The target is RNA polymerase II C-terminal domain phosphatase-like 3 (CPL3) from Arabidopsis thaliana.

Target sequence: FASQKLSLVLDIDHTLLNSAKFNEVESRHEEILRKKEEQDREKPYRHLFRFLHMGMWTKLRPGIWNFLEKASKLYELHLYTMGNKLYATEMAKLLDPKGVLFNGRVISKGDDGDPLDGDERVPKSKDLEGVMGMESSVVIIDDSVRVWPQHKMNLIAVERYLYFPCSRRQFGLLGPSLLEL

Starting nanobody: EVQLVESGGGLVQPGGSLTLSCAASGFTFSEEWLAWYRQAPGKKRELVAGIYSRGSTMYDDSVKGRFTISRDNAKNSVYLQMNSLRAEDTAVYYCARTESSFGEGYTSVWGQGTLVTVSS

Co-folded model of the target and the binder:
Amino acid sequence: FASQKLSLVLDIDHTLLNSAKFNEVESRHEEILRKKEEQDREKPYRHLFRFLHMGMWTKLRPGIWNFLEKASKLYELHLYTMGNKLYATEMAKLLDPKGVLFNGRVISKGDDGDPLDGDERVPKSKDLEGVMGMESSVVIIDDSVRVWPQHKMNLIAVERYLYFPCSRRQFGLLGPSLLEL
Amino acid sequence: EVQLVESGGGLVQPGGSLTLSCAASGFTFSEEWLAWYRQAPGKKRELVAGIYSRGSTMYDDSVKGRFTISRDNAKNSVYLQMNSLRAEDTAVYYCARTESSFGEGYTSVWGQGTLVTVSS
């Protein structure tokens, strides 16, 4: 017990980053994004990525690299997404290119469900199943309170990170996105 | 209407091979991620192999080197070539369109499934 770390469970989308499909991005915004991505490549810590093979853009939340470095010294880090394993694997590689932060502690719920029920139901909520350690020793960071019907005492809710205009529209928000500022 | 129809399942001996096919309609096939999942009796559905819109692939560790996913955009079809089959590969195999939104909940489209039985 002397060297045991607390567990930190991190949501991916709208918590650490924001992604948008190519077909959800208007041409005028794509031109801006391509220029920003080119400039970003010259920096030591990149925050804007164009993934041709996935057909999407991903923008990392400002401060994420410093946050992950500091958090990894204090916590055993977990990624936890309602997305599928294809997406979760790529985002884990993006956030942990050296493979030293998460060590396979990546939970994706988007592949769950039972098609024999005649429905493509996916889990609507998260829980701490599959997270190692005592439940009382887990801290959760997520932009969505509703997905944690249990464990609310463990949850630190954060403001949604909405970089792309399509993501703001998805949540019914008016006004410019961060890309547009 | 989005539809996915699997075919090619059947009974096969250990060490044998089988090719699964999935015909898709009702969406822009070339822009979507496709995947094969399987569900054995009493087990959770699991991802077997995925193929991104531009052709990159991903495999569960239990099938690497034995299974190959491919797509033919001209025929709106995705395939799973299964070689060196083992008893633990026995399951209902489902073709799926798996990506619809990033972490906000999504609608997956599944086929009805095709049964693969590997019997020793």

All structures and outcomes here come from computation, not from experiments.

The first variant puts isoleucine in place of Tyr52 in the binder's CDR2, with asparagine in place of Thr98 and phenylalanine in place of Ser100 in CDR3. Predicted affinity falls, so the starting design remains the running best. Tyr52 lies against the target's His53, Met54, Leu86 and Glu90 and hydrogen-bonds to the latter two, while isoleucine touches only Met54. That loss may outweigh the new CDR3 contacts, though the effects cannot be separated.

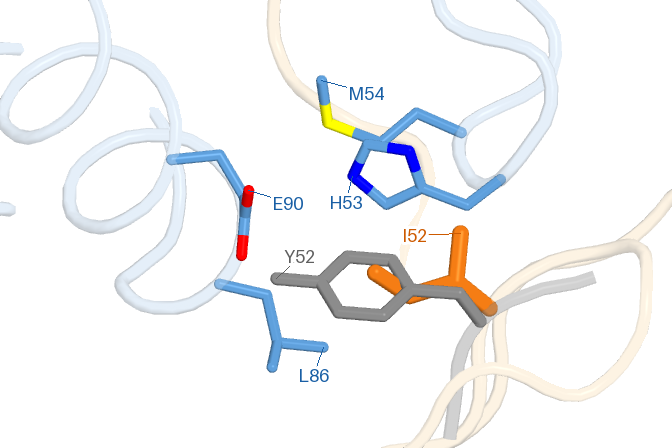
Isoleucine (orange) in place of Tyr52 (gray), with target His53, Met54, Leu86 and Glu90 in blue. Each close-up shows one of several predicted models, with close polar atoms joined by dashes; the discussion ignores those that don't recur across predictions.

With glycine in place of Arg54, threonine in place of Ser100 and tyrosine in place of Phe102, predicted affinity rises, making this the running best. Where arginine leaned on target His53, flexible glycine forms a backbone-to-backbone hydrogen bond. Thr100, a methyl group larger than serine, reaches target Met56, and the backbone of Tyr102 bonds to target Gln170. Any of these could contribute.

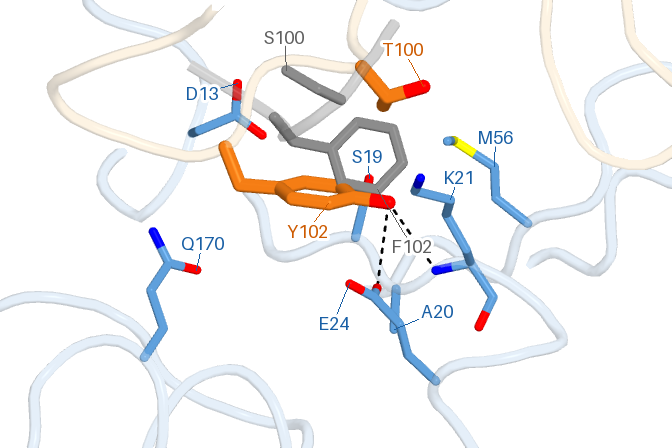
Tyrosine in place of Phe102 and threonine in place of Ser100, with target Lys21, Met56 and Gln170.

Serine in place of Gly50, serine in place of Thr100 and phenylalanine in place of Tyr102 together send predicted affinity sharply down. Gly50 only grazed target Leu86, while the other two positions rested on target Met56. The variant has no reliably modelled binding position, so its contacts cannot be compared.

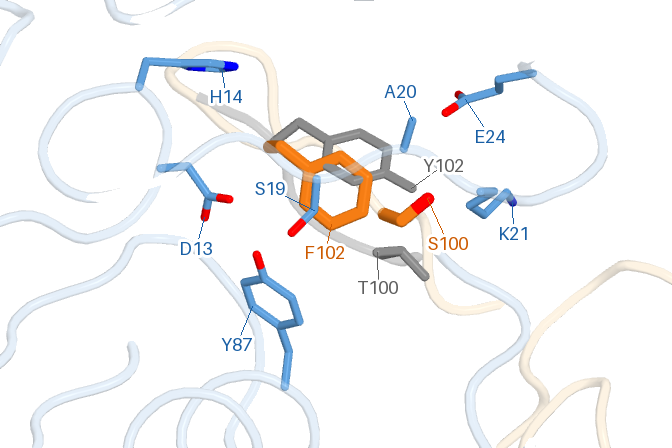
Phenylalanine in place of Tyr102 and serine in place of Thr100, with target Ser19, Lys21 and Tyr87.

A related variant carries just serine in place of Gly50 and phenylalanine in place of Tyr102. Predicted affinity again falls steeply, with no trustworthy complex, so keeping Thr100 is no rescue. Position 50 may lack room for a side chain, but that replacement is never tested alone.

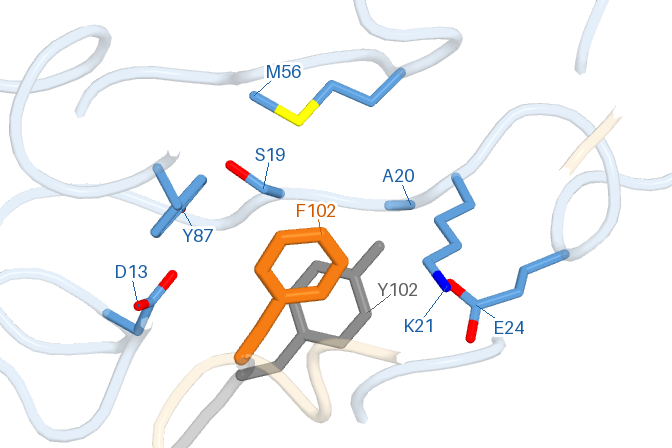
Phenylalanine in place of Tyr102, with target Ser19, Lys21 and Met56.

Pairing tyrosine in place of Trp33 with phenylalanine in place of Tyr102 also brings a large fall in predicted affinity. Trp33, in CDR1, hydrogen-bonds to the target's Met54 backbone and covers Met54, Met56, Leu86 and Tyr87. A smaller ring might fit this hydrophobic patch poorly, although the new complex is too uncertain to show it.

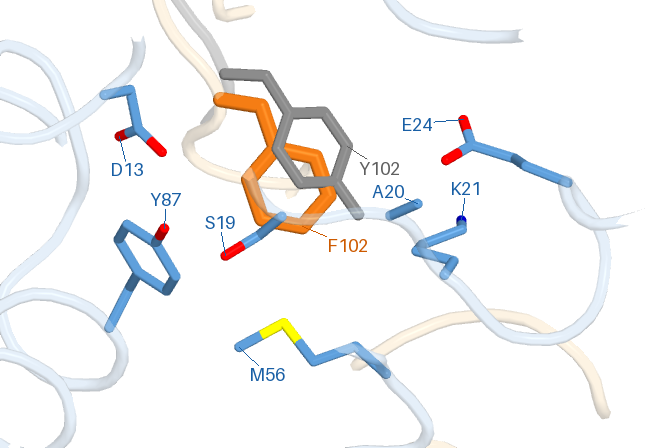
Phenylalanine in place of Tyr102, shown with target Lys21, Met56 and Tyr87.

Next come serine in place of Thr100, phenylalanine in place of Tyr102 and aspartate in place of Tyr106. Predicted affinity drops far below the running best, and the binder cannot be placed reliably. Tyr106, in CDR3, hydrogen-bonded to target Lys124 and the backbone of Lys109 and Gly110, a span that short aspartate probably cannot match. These four steep falls share Phe102, but it never appears as the sole replacement, and the starting design accommodates it.

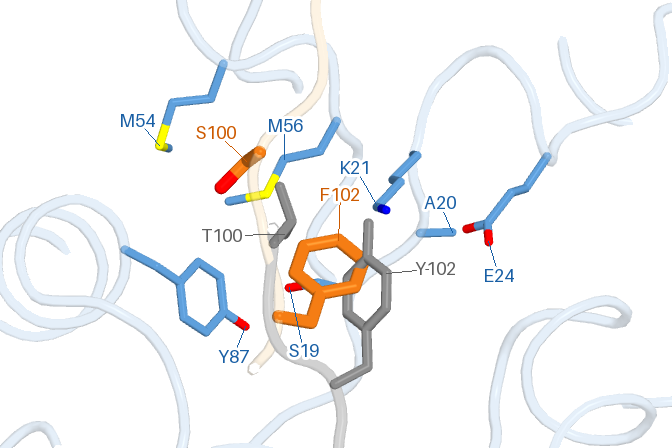
Phenylalanine in place of Tyr102 and serine in place of Thr100, with target Lys21, Met54 and Met56.

Lysine in place of Ser108, in CDR3, leaves predicted affinity about level and is not kept. Serine hardly reached target Gly110, whereas lysine bonds to that backbone and forms a salt bridge with target Asp111. Losses elsewhere, including the salt bridge from binder Glu32 to target Lys21, may cancel the gain.

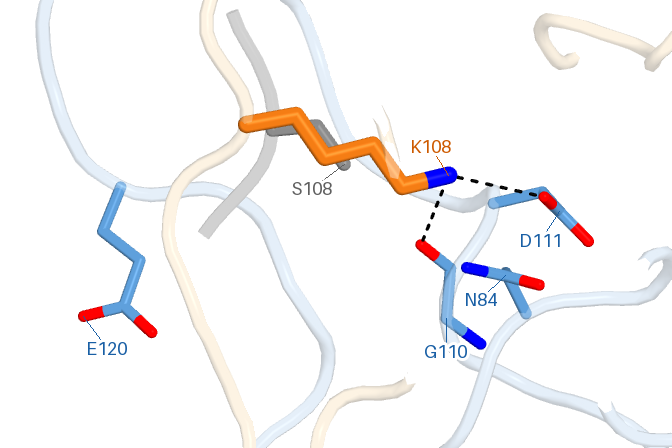
Lysine in place of Ser108, with target Gly110 and Asp111.

Aspartate in place of Ser108 raises predicted affinity and joins the running best. It makes no lasting contact with the target, so its own interactions do not explain the result. The effect may come through a shift in CDR3: Thr98 gains a hydrogen bond to target Asn84, while Tyr102 leaves target Ser19 and Met56, settles against Gln170 and bonds to Glu24 through its backbone.

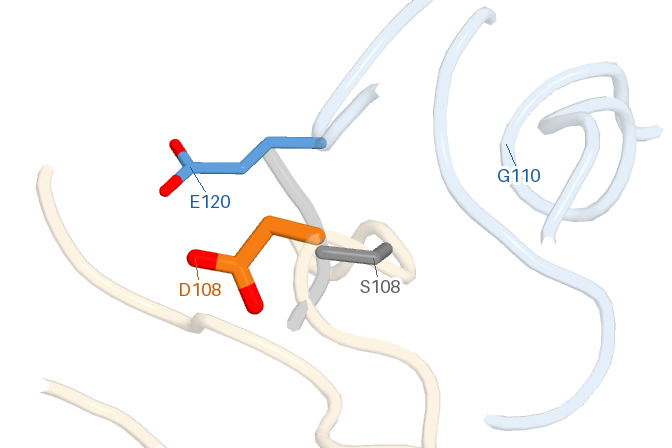
Aspartate in place of Ser108, with target Gly110 and Glu120.

With glutamate in place of Thr100, predicted affinity plunges. Threonine sat against target Lys21, which might seem a natural partner for an acid, yet no dependable complex emerges. The longer, charged side chain may be hard to accommodate here.

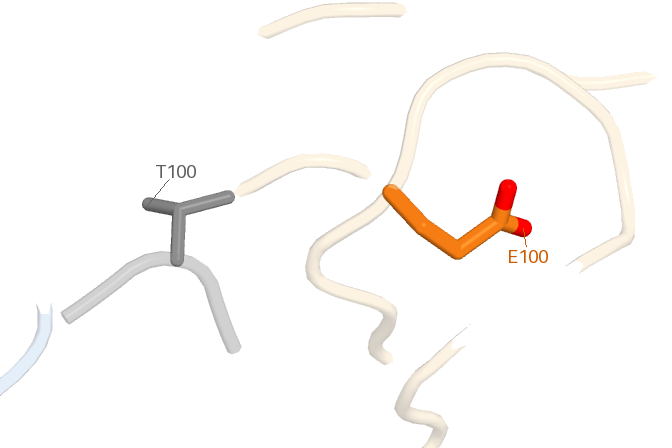
Glutamate in place of Thr100, with the previous binder overlaid on the new pose.

Asparagine in place of Met58, in CDR2, lowers predicted affinity greatly. Methionine lay across target Leu86 and Thr89, and the shorter, polar asparagine keeps only Leu86. Binder Trp33 also loses its contact with Leu86, and Tyr52 its hydrogen bond there, so the cost may lie in this wider disturbance.

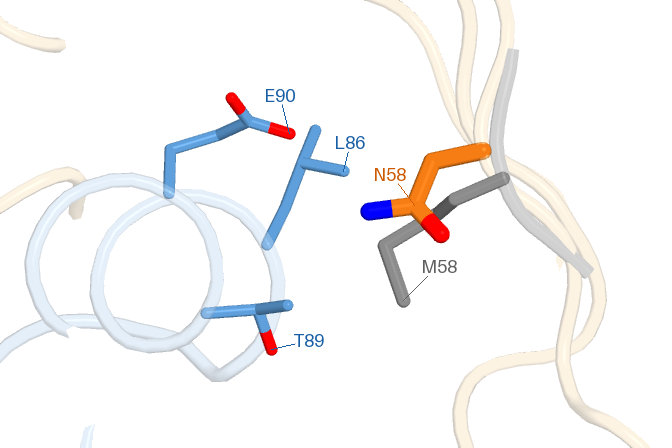
Asparagine in place of Met58, with target Leu86, Thr89 and Glu90.

Lysine in place of Met58 likewise produces a steep fall in predicted affinity, so methionine stays. There is no reliable structure to interpret, but a positive charge plausibly sits badly beside the target's hydrophobic Leu86 and positive Lys85.

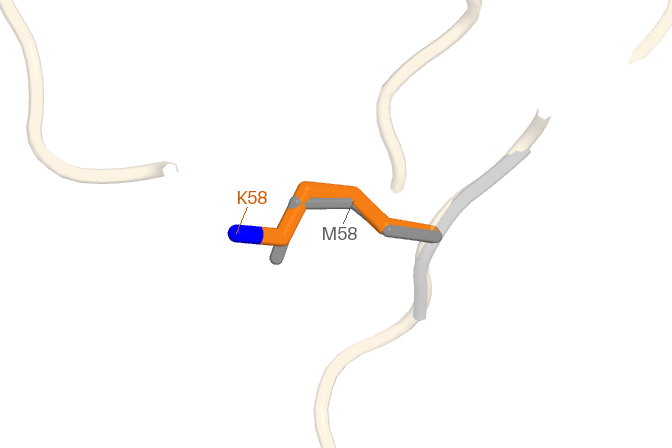
Lysine in place of Met58, with the previous binder superimposed on the new pose.

With threonine in place of Tyr102, predicted affinity rises, and the variant becomes the running best. Threonine keeps the contact with target Gln170 but gives up the backbone bond to Glu24. Nearby, binder Glu104 gains a hydrogen bond to the target's Gly83 backbone and a contact with Tyr87. Removing the bulky ring may let the loop settle more favorably.

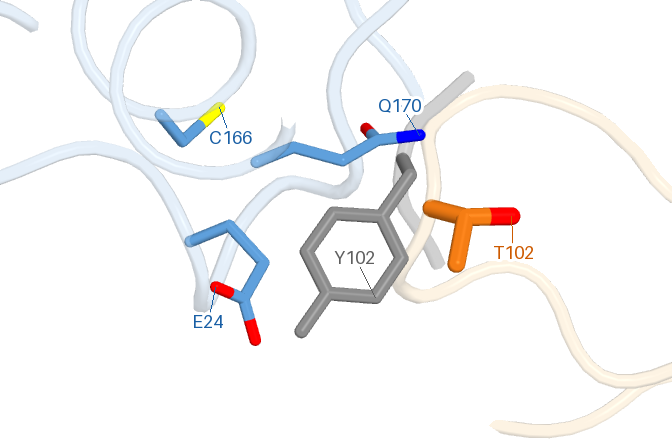
Threonine in place of Tyr102, with target Glu24, Cys166 and Gln170.

On this new background, asparagine in place of Met58 leaves predicted affinity essentially unchanged and is not carried forward. It retains target Leu86 while losing Lys85 and Thr89. This time binder Trp33 and Tyr52 keep their hold on Leu86, which may be why the same replacement is tolerated.

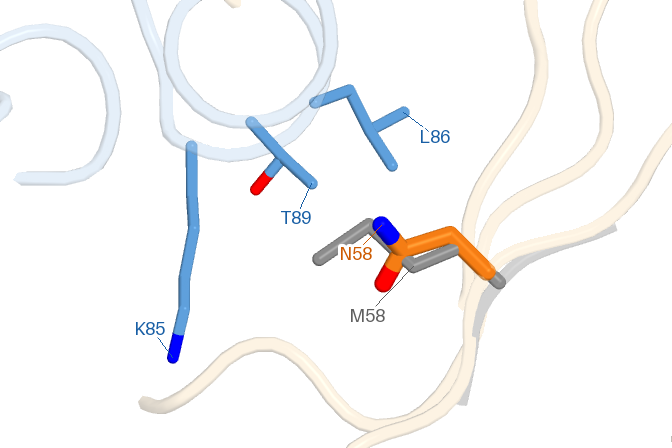
Asparagine in place of Met58, with target Lys85, Leu86 and Thr89.

Asparagine in place of Tyr52 makes predicted affinity fall, so tyrosine stays. Asparagine hydrogen-bonds to target Glu90 and the His53 backbone but loses Met54 and Leu86. The new polar bonds apparently cannot make up for a ring covering those hydrophobic side chains.

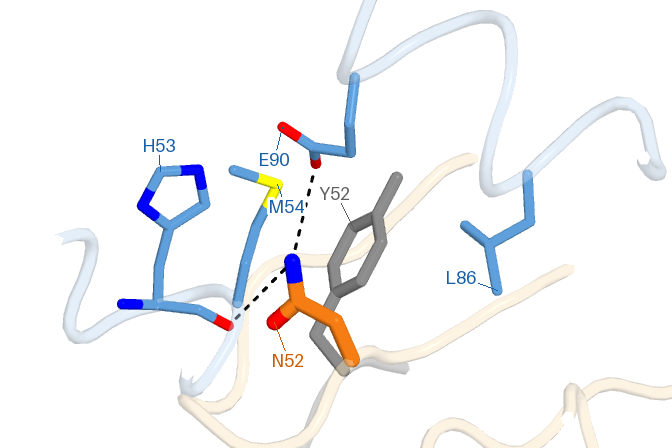
Asparagine in place of Tyr52, with target His53, Met54, Leu86 and Glu90.

The best design overall has glycine in place of Arg54, threonine in place of both Ser100 and Phe102, and aspartate in place of Ser108. Its predicted affinity is far above that of the start, and its interface is modelled with confidence.

Final sequence: EVQLVESGGGLVQPGGSLTLSCAASGFTFSEEWLAWYRQAPGKKRELVAGIYSGGSTMYDDSVKGRFTISRDNAKNSVYLQMNSLRAEDTAVYYCARTETSTGEGYTDVWGQGTLVTVSS

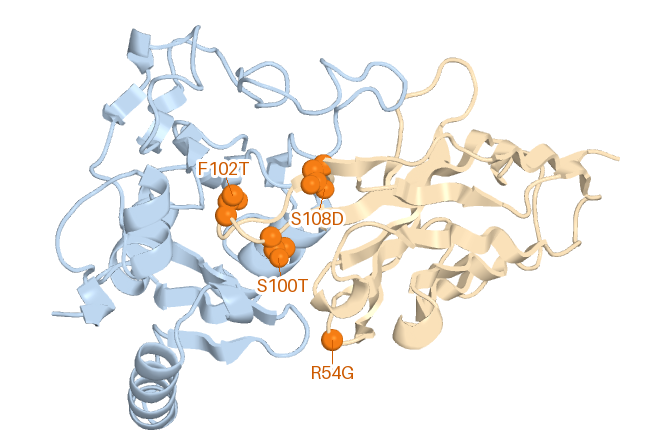
The final complex, with the target pale blue, the binder pale orange and side chains that differ from the start as orange spheres.

For this target, the predictions favor a binder that covers the patch around Met54 and Leu86 with large aromatics able to hydrogen-bond, here the binder's Trp33 and Tyr52. Methionine is the most dependable option tried at binder position 58, and Gly54 pairs with the target's His53 backbone. The framework also takes part, with Tyr37 on target Asp111, and Arg45, Tyr94 and Trp110 around target Pro115.

In CDR3, they favor compact threonines at 100 and 102, facing target Met56 and Gln170, and aspartate at 108 despite its lack of a steady partner. They argue against glutamate at 100, lysine at 58 and removing the ring at 52. Replacing Trp33, Gly50 or Tyr106 also looks risky, though that evidence comes only from combined replacements.